# Designing a minibinder against ComEA

The target is competence protein ComEA from Idiomarina.

Target sequence: MLRKFLLPAAIVALSGLSVGQAAVAAPIHTFTAPYLQTAESKTDKLNINTATADQIAVAMVGVGKSKAENIVKFREQLGGFKNLDQLLEVKGIGQRTLDKNRSKLTLE

Starting binder: SEEDLREARREFRDDFAELEKEFKEFVEALRSGRASPEEIAKKFADFVLAAANFIWATIELIEEIAKNQ

Predicted structure:
């Protein structure tokens, strides 16, 4: 049973690496992300004040599990973000990361 | 610019650290013998996401290096 899970897991990891975030994220963001977003809403942005860490990590380029958790913790300390530039105060979030993701985010 | 290159290097380093962390957690989940298939799948997804972010950061760092020679 365990060996059956290891082989599929390795294949998924290799497929992800082979396609790459640059290639897969661009097509996924273009192909599947618009389809998923279109099925839910055409132009929905991620509400940074209500999103879970998992939602943040999936939606924001360059933001993984640890950074997404830090964003949520900082949001709690602030009592909510008042502007997107406050994300720069989170460790590991620089201007480039914010600029790449600004169009994907909303406060409301 | 030199500031853009510096930030790209920092993002590369940070994403590599995250990838290393997520890889270790995934391997530990496999080795522990106590993790459920669901927990293993979650750790694997976290690892794949970290790898994708690191690849993206690597590509951007290469682009910034080319811009700044």
């Amino acid at each position: 049973m365990l060996r059956k899970f290891l082989l599929p897991a390795a294949i998924v990891a290799l497929s992800g690496l082979s396609v790459g975030q640059a290639a897969v994220a661009a097509p996924i963001h273009t192909f599947t992300a618009p389809y998923l977003q279109t099925a839910e809403s055409k132009t929905d942005k991620l509400n940074i004040n209500t999103a879970t860490a998992d939602q943040i990590a999936v939606a924001m380029v360059g933001v993984g599990k640890s950074k997404a958790e830090n964003i949520v913790k900082f949001r709690e300390q602030l009592g909510g973000f008042k502007n997107l530039d406050q994300l720069l105060e989170v460790k590991g979030i620089g201007q480039r990361t914010l600029d790449k993701n600004r169009s994907k985010l909303t406060l409301e | 610019s030199e500031e853009d290159l510096r930030e790209a290097r920092r993002e590369f380093r940070d994403d590599f650290a995250e990838l290393e962390k997520e890889f270790k957690e995934f391997v530990e989940a496999l080795r522990s013998g106590r993790a459920s298939p669901e927990e293993i799948a979650k750790k694997f997804a976290d690892f794949v996401l970290a790898a994708a972010n690191f690849i993206w950061a690597t590509i951007e760092l290469i682009e910034e290096i080319a811009k700044n020679q």

All structures here come from a model, and every effect on binding is computed from them rather than measured.

## Contacts along both binder helices

Problem 1. Binder E18, in helix 1, hydrogen-bonds to the target's S66 side chain and K65–S66 backbone. A52, in helix 2, has no steady contact. What do E18M and A52V do together?

Solution. Computed binding goes down, and the model cannot place the binder reliably. Methionine cannot replace glutamate's hydrogen bonds, a likely cost, though A52V may contribute. The starting design remains the template, the best design so far, on which each step builds.

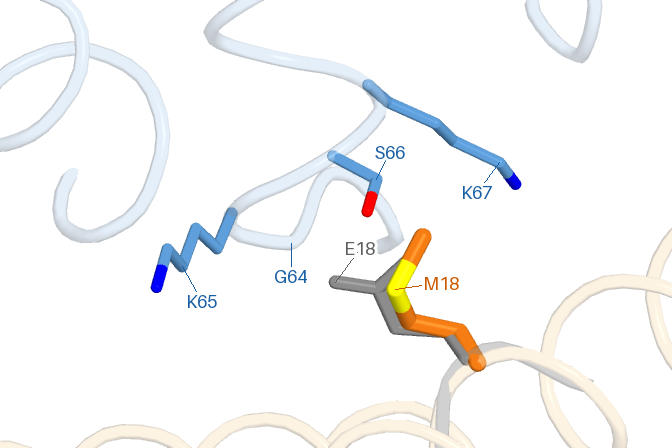
E18M near target G64 through K67, with the old side chain gray, the new one orange and target residues blue. Dashes in these pictures mark polar contacts in a single prediction; some don't hold up in repeat predictions, and the text doesn't count them.

Problem 2. Binder A8, in helix 1, only grazes target R96. What follows from A8L?

Solution. Predicted binding is about the same, so A8 stays. Leucine packs against R96, but binder E60 and E64 lose their salt bridges to it, which may cancel the gain.

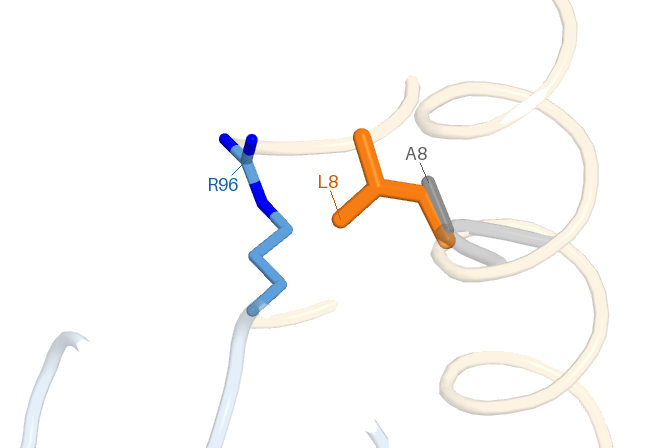
A8L beside target R96.

Problem 3. Binder W56, in helix 2, rests against target V61. How does W56I fare?

Solution. The variant is predicted to bind more tightly and becomes the template. Isoleucine keeps the V61 contact in a shifted pose. A compact hydrophobic group may fit here more easily than a bulky ring.

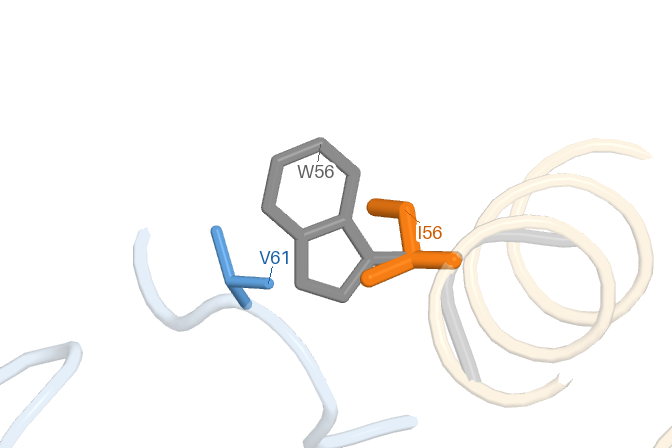
W56I beside target V61.

Problem 4. Binder F44, in helix 2, makes no lasting target contact. Does F44N matter?

Solution. Computed binding hardly moves, and the swap is dropped. The pose shifts, bringing binder K42 near the like-charged target K65, but asparagine also finds no steady partner.

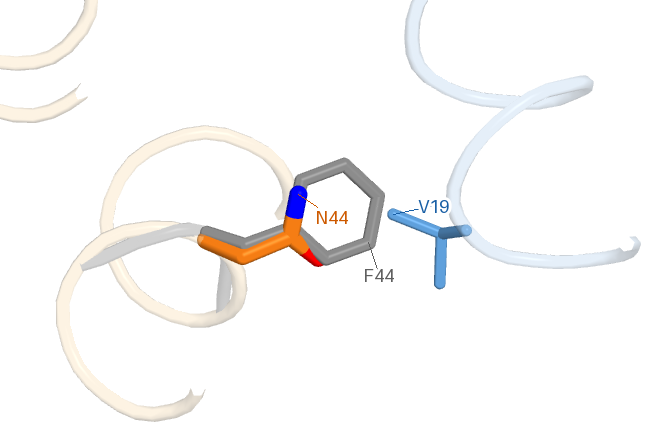
F44N with target V19.

## The target's polar side chains and backbone

Problem 5. In helix 1, binder E7 hydrogen-bonds to the target's Q95–R96 backbone and packs against R96. Binder E11 forms a salt bridge with R96 and a hydrogen bond with T97. What happens with E7G and E11M?

Solution. The modelled interaction gets much weaker, with no dependable pose, and the template stands. Both carboxylates vanish at once, so their separate costs are unknown.

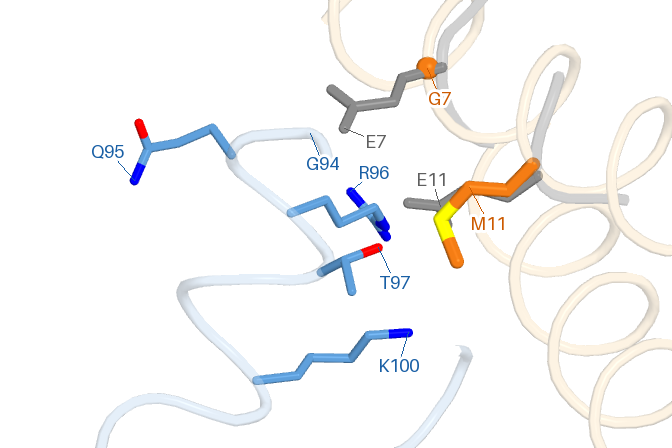
E7G and E11M near target G94 through T97 and K100.

Problem 6. Binder E25, in helix 1, forms a salt bridge with target K65. What does E25Q change?

Solution. Predicted binding holds level, and E25 stays. Glutamine merely brushes K65 in a shifted pose, suggesting that this bridge contributes little.

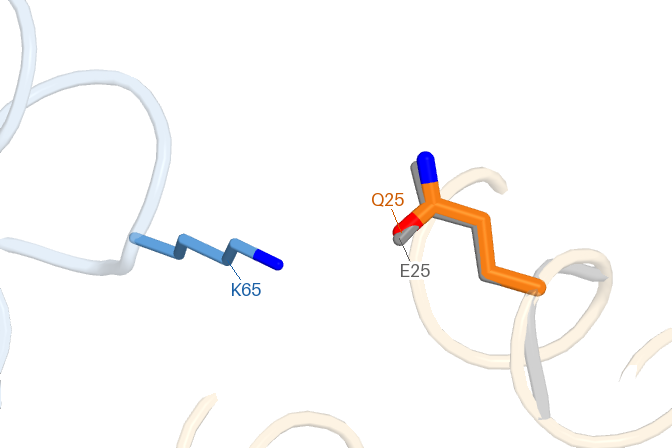
E25Q beside target K65.

Problem 7. Binder N53, in helix 2, packs against target G62 and hydrogen-bonds to its backbone. How does N53L compare?

Solution. Computed binding goes down sharply, the binder's placement becomes uncertain, and N53 stays. Leucine is similar in size but cannot hydrogen-bond through its side chain, so the amide probably matters.

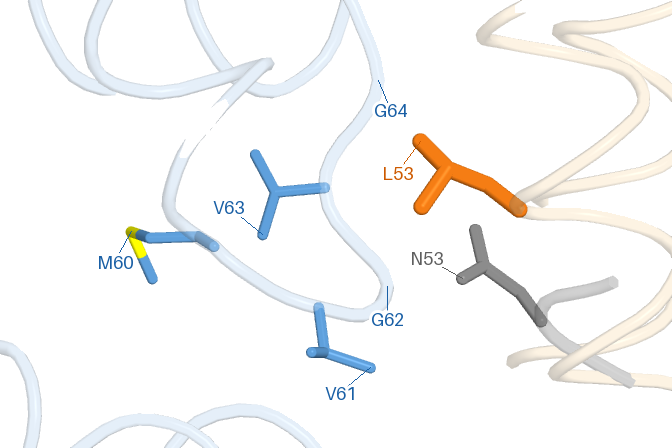
N53L near target M60 through G64.

Problem 8. Binder F23, in helix 1, has no steady contact. D46, in helix 2, pairs with target K65 while lying near the like-charged D54. What comes of F23Y with D46E?

Solution. The pair is computed to be roughly neutral and is set aside. In the shifted pose, Y23 finds no partner, while E46 adds packing on K65 and keeps both charge relationships. Either acid seems to serve.

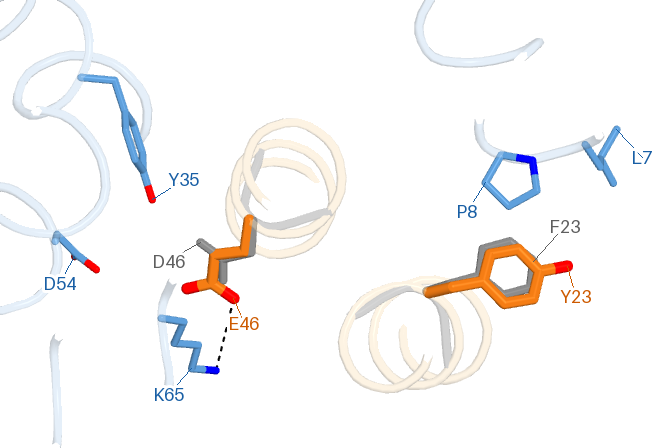
F23Y and D46E with target L7, P8, Y35, D54 and K65.

## Around target R96 and V61–G62

Problem 9. Binder E7 hydrogen-bonds to the target's Q95–R96 backbone. What does E7V do alone?

Solution. The swap is predicted to destabilize the complex greatly, leaving no trustworthy pose, so E7 stays. This stretch begins a target helix, where exposed backbone NH groups typically welcome a carboxylate. Valine offers them nothing.

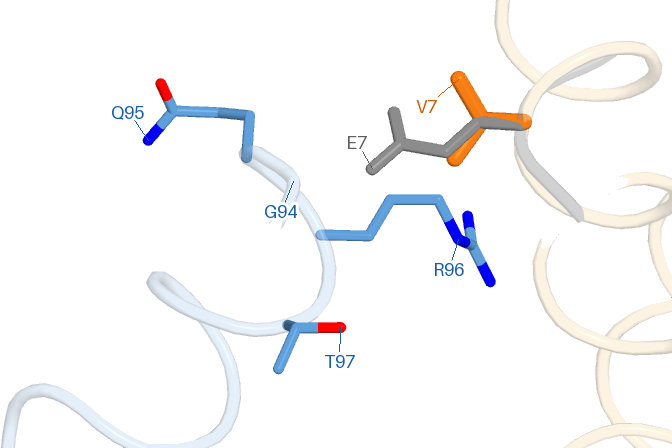
E7V near target G94 through T97.

Problem 10. Binder E7 also packs against target R96, while K21, in helix 1, lightly touches target S66. How do E7Y and K21N fare?

Solution. The variant is predicted to bind far more weakly and is discarded. Its position on the target is unresolved. Losing E7 could suffice, given step 9, although K21N is not tested alone.

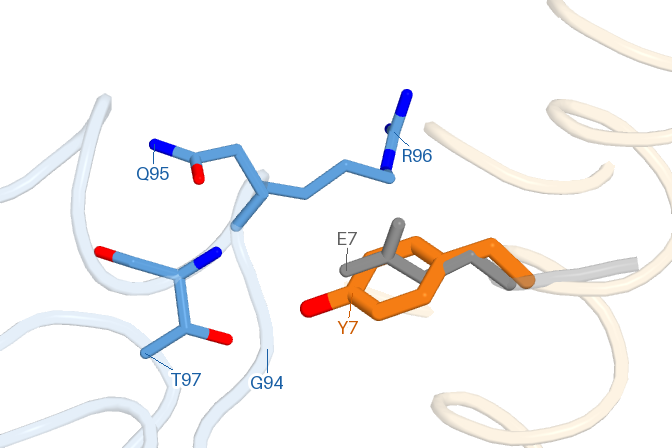
E7Y near target G94 through T97.

Problem 11. Binder E64, in helix 2, makes a salt bridge with target R96. What is the effect of E64L?

Solution. The modelled interaction is about as strong as before, and the template is unchanged. The pose shifts and leucine only skims R96. The bridge looks dispensable, perhaps because other binder acids surround that arginine.

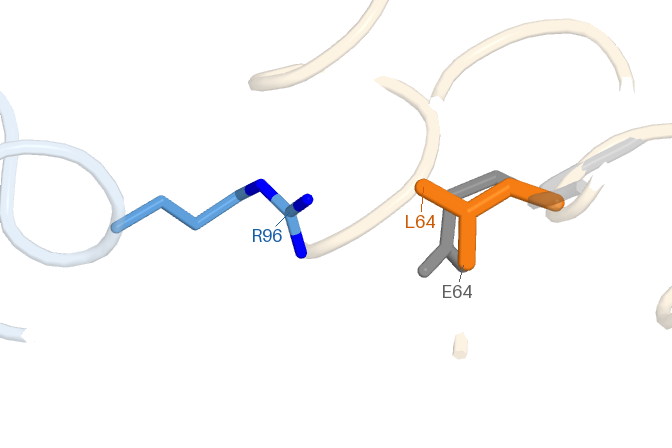
E64L beside target R96.

Problem 12. In helix 2, binder I56 packs against target V61, and E60 forms salt bridges with target R96 and K100. What follows from I56V with E60M?

Solution. The combination is computed to be strongly unfavorable and is dropped. No convincing pose emerges. Removing an acid that serves two basic residues is a plausible cause, but the smaller valine may also cost packing.

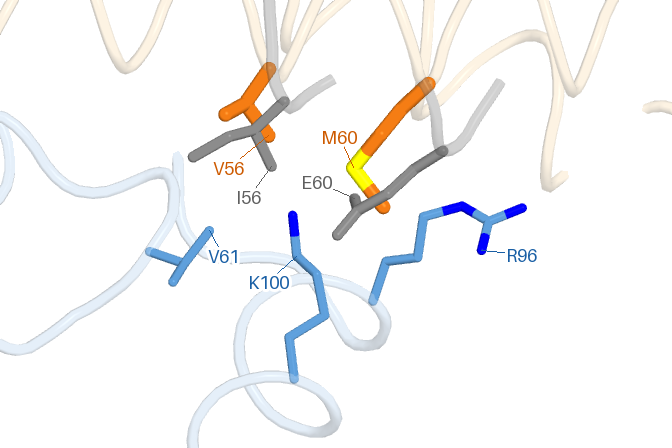
I56V and E60M near target V61, R96 and K100.

Problem 13. Binder E7 meets the target's Q95–R96 backbone, and E60 bridges R96 and K100. What happens with E7D and E60Y?

Solution. Computed binding goes down, so both glutamates stay. D7 makes no steady contact, perhaps being too short, and Y60 only packs against R96. As the pose shifts, binder E11 loses its bond to T97, I56 its V61 contact and E64 its R96 bridge. The two swaps' effects cannot be separated.

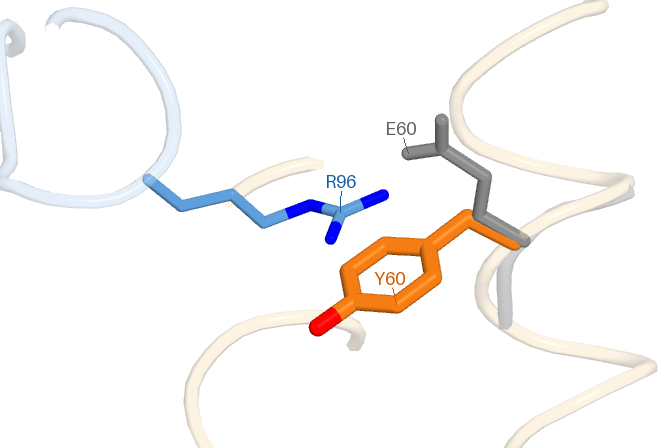
E60Y beside target R96.

Problem 14. In helix 2, binder E38 has no steady partner, while N53 hydrogen-bonds to the backbone of target G62. What do E38I and N53S do?

Solution. The modelled interaction gets far weaker, no clear pose remains, and neither swap is kept. Serine is polar but may not reach G62. That would fit step 7, though E38I could contribute.

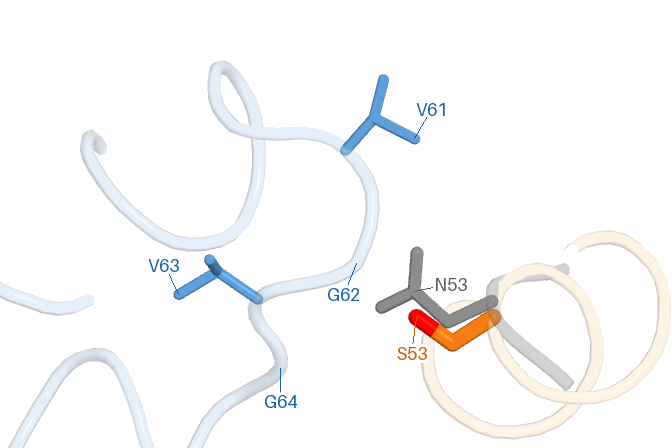
N53S near target V61 through G64.

## Target A57–K67 and the neighboring basic patch

Problem 15. Binder D15, in helix 1, forms a salt bridge with target K67. How does D15Q compare?

Solution. The swap is predicted to stabilize the complex and enters the template. Q15 packs against target G62 and hydrogen-bonds to its backbone. The pose shifts, and binder E11 leaves R96 and T97 to pair with K67. The longer amide probably helps by reaching the backbone while K67 still has a partner.

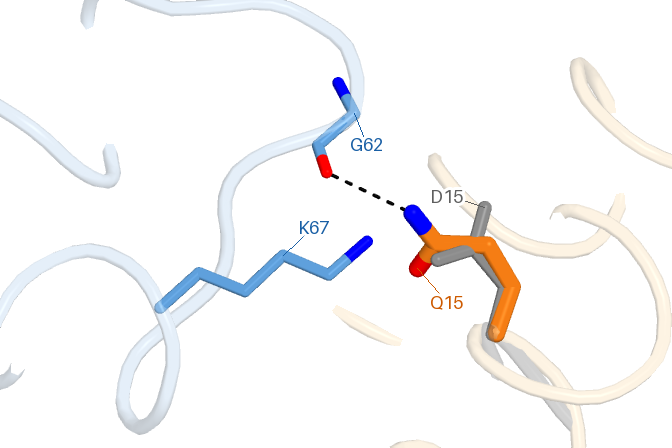
D15Q with target G62 and K67.

Problem 16. Binder E7 still binds the target's Q95–R96 backbone, and E60 still bridges R96 and K100. What comes of E7Q with E60T?

Solution. Computed binding goes down steeply, and the template stands. In a shifted pose, both new residues make only glancing contact with R96. Polarity without charge seems insufficient at one or both positions.

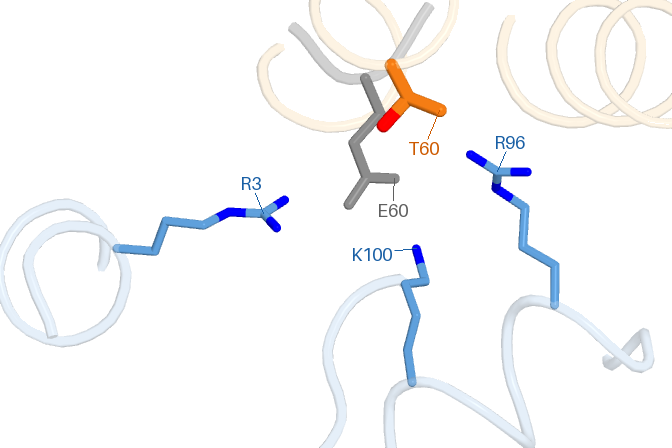
E60T with target R3, R96 and K100.

Problem 17. In helix 1, binder E11 now pairs with target K67, and E22 packs against target K65. How do E11D and E22R fare?

Solution. The variant is predicted to bind more tightly, and both swaps join the template. D11 keeps the K67 bridge. R22 packs against K65 despite their like charges and adds a hydrogen bond to target S66, while the pose shifts and binder E25 loses its K65 bridge. The new bond may help, but neither swap is tested alone.

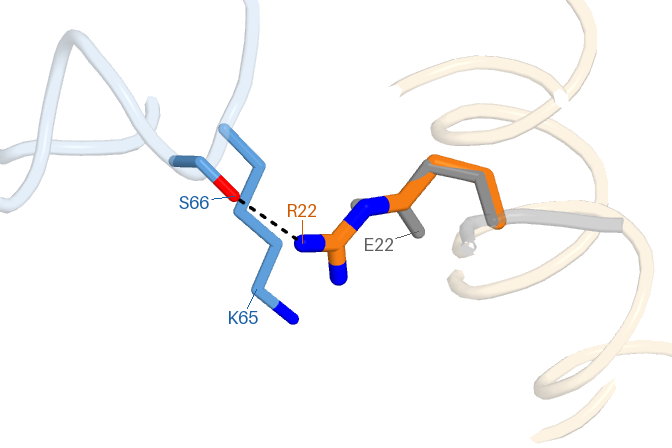
E22R beside target K65 and S66.

Problem 18. Binder L49, in helix 2, packs against target A57. What does L49I change?

Solution. The modelled interaction gets stronger, and I49 is carried into the template. With the pose shifted, isoleucine lightly touches target A57, V58, V63 and G64. These faint contacts do not clearly explain the gain.

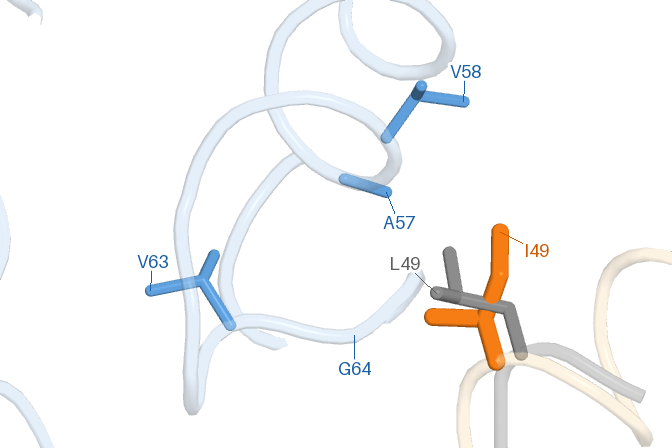
L49I near target A57, V58, V63 and G64.

Problem 19. Binder E18 retains its hydrogen bonds to target S66 and the K65–S66 backbone. What is the effect of E18T?

Solution. The variant is predicted to bind much more weakly, with no settled pose, so E18 stays. Threonine is short and uncharged. As with methionine in step 1, it probably cannot reproduce glutamate's bonds at the start of this target helix.

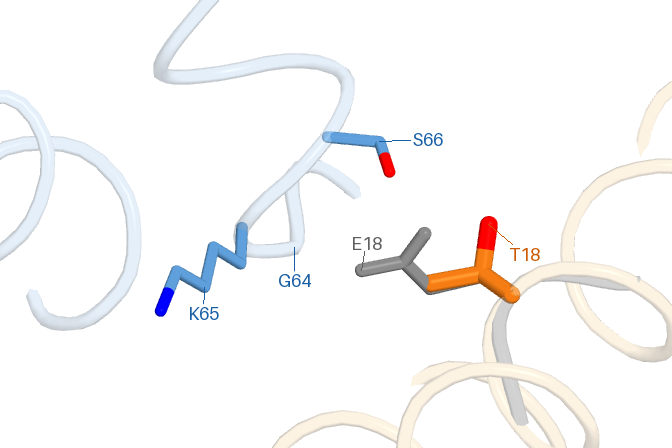
E18T near target G64, K65 and S66.

## What this target wants

The best design carries E11D, D15Q, E22R, L49I and W56I. It is predicted to bind far more tightly than the start, with a confidently modelled interface.

Final binder: SEEDLREARRDFRDQFAELEKRFKEFVEALRSGRASPEEIAKKFADFVIAAANFIIATIELIEEIAKNQ

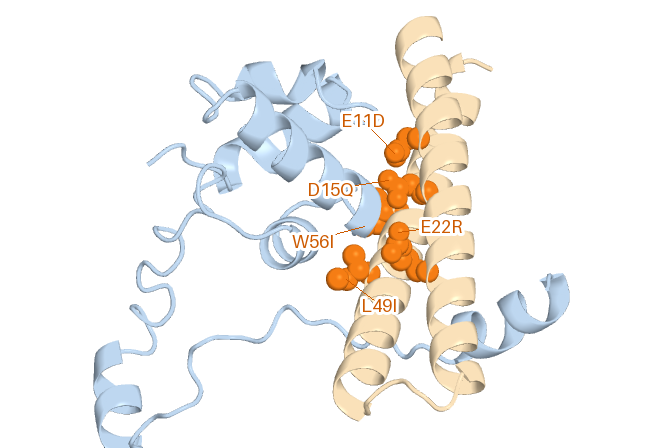
The final complex, with the target pale blue, the binder pale orange and side chains that differ from the start as orange spheres.

The predictions favor side chains that hydrogen-bond to the target's backbone: binder E7 at Q95–R96, E18 at K65–S66, and the amides of Q15 and N53 at G62. They also favor keeping E60 between target R96 and K100, although it is only changed alongside other swaps. Binder D11 and D14 pair with K67, an acid at 46 pairs with K65, and R22 reaches S66.

Isoleucine is preferred over leucine at binder position 49 and over tryptophan at 56. In the final model, binder F16, E20, F23 and F47 also pack against the target's N-terminal helix region, though no step establishes the value of that patch.

The salt bridges from binder E25 and E64 appear expendable, and extra packing at position 8 brings no predicted gain. The predictions argue most against shortening binder residues 7, 18 and 53 or making them hydrophobic, and against removing the charges at 7 and 60.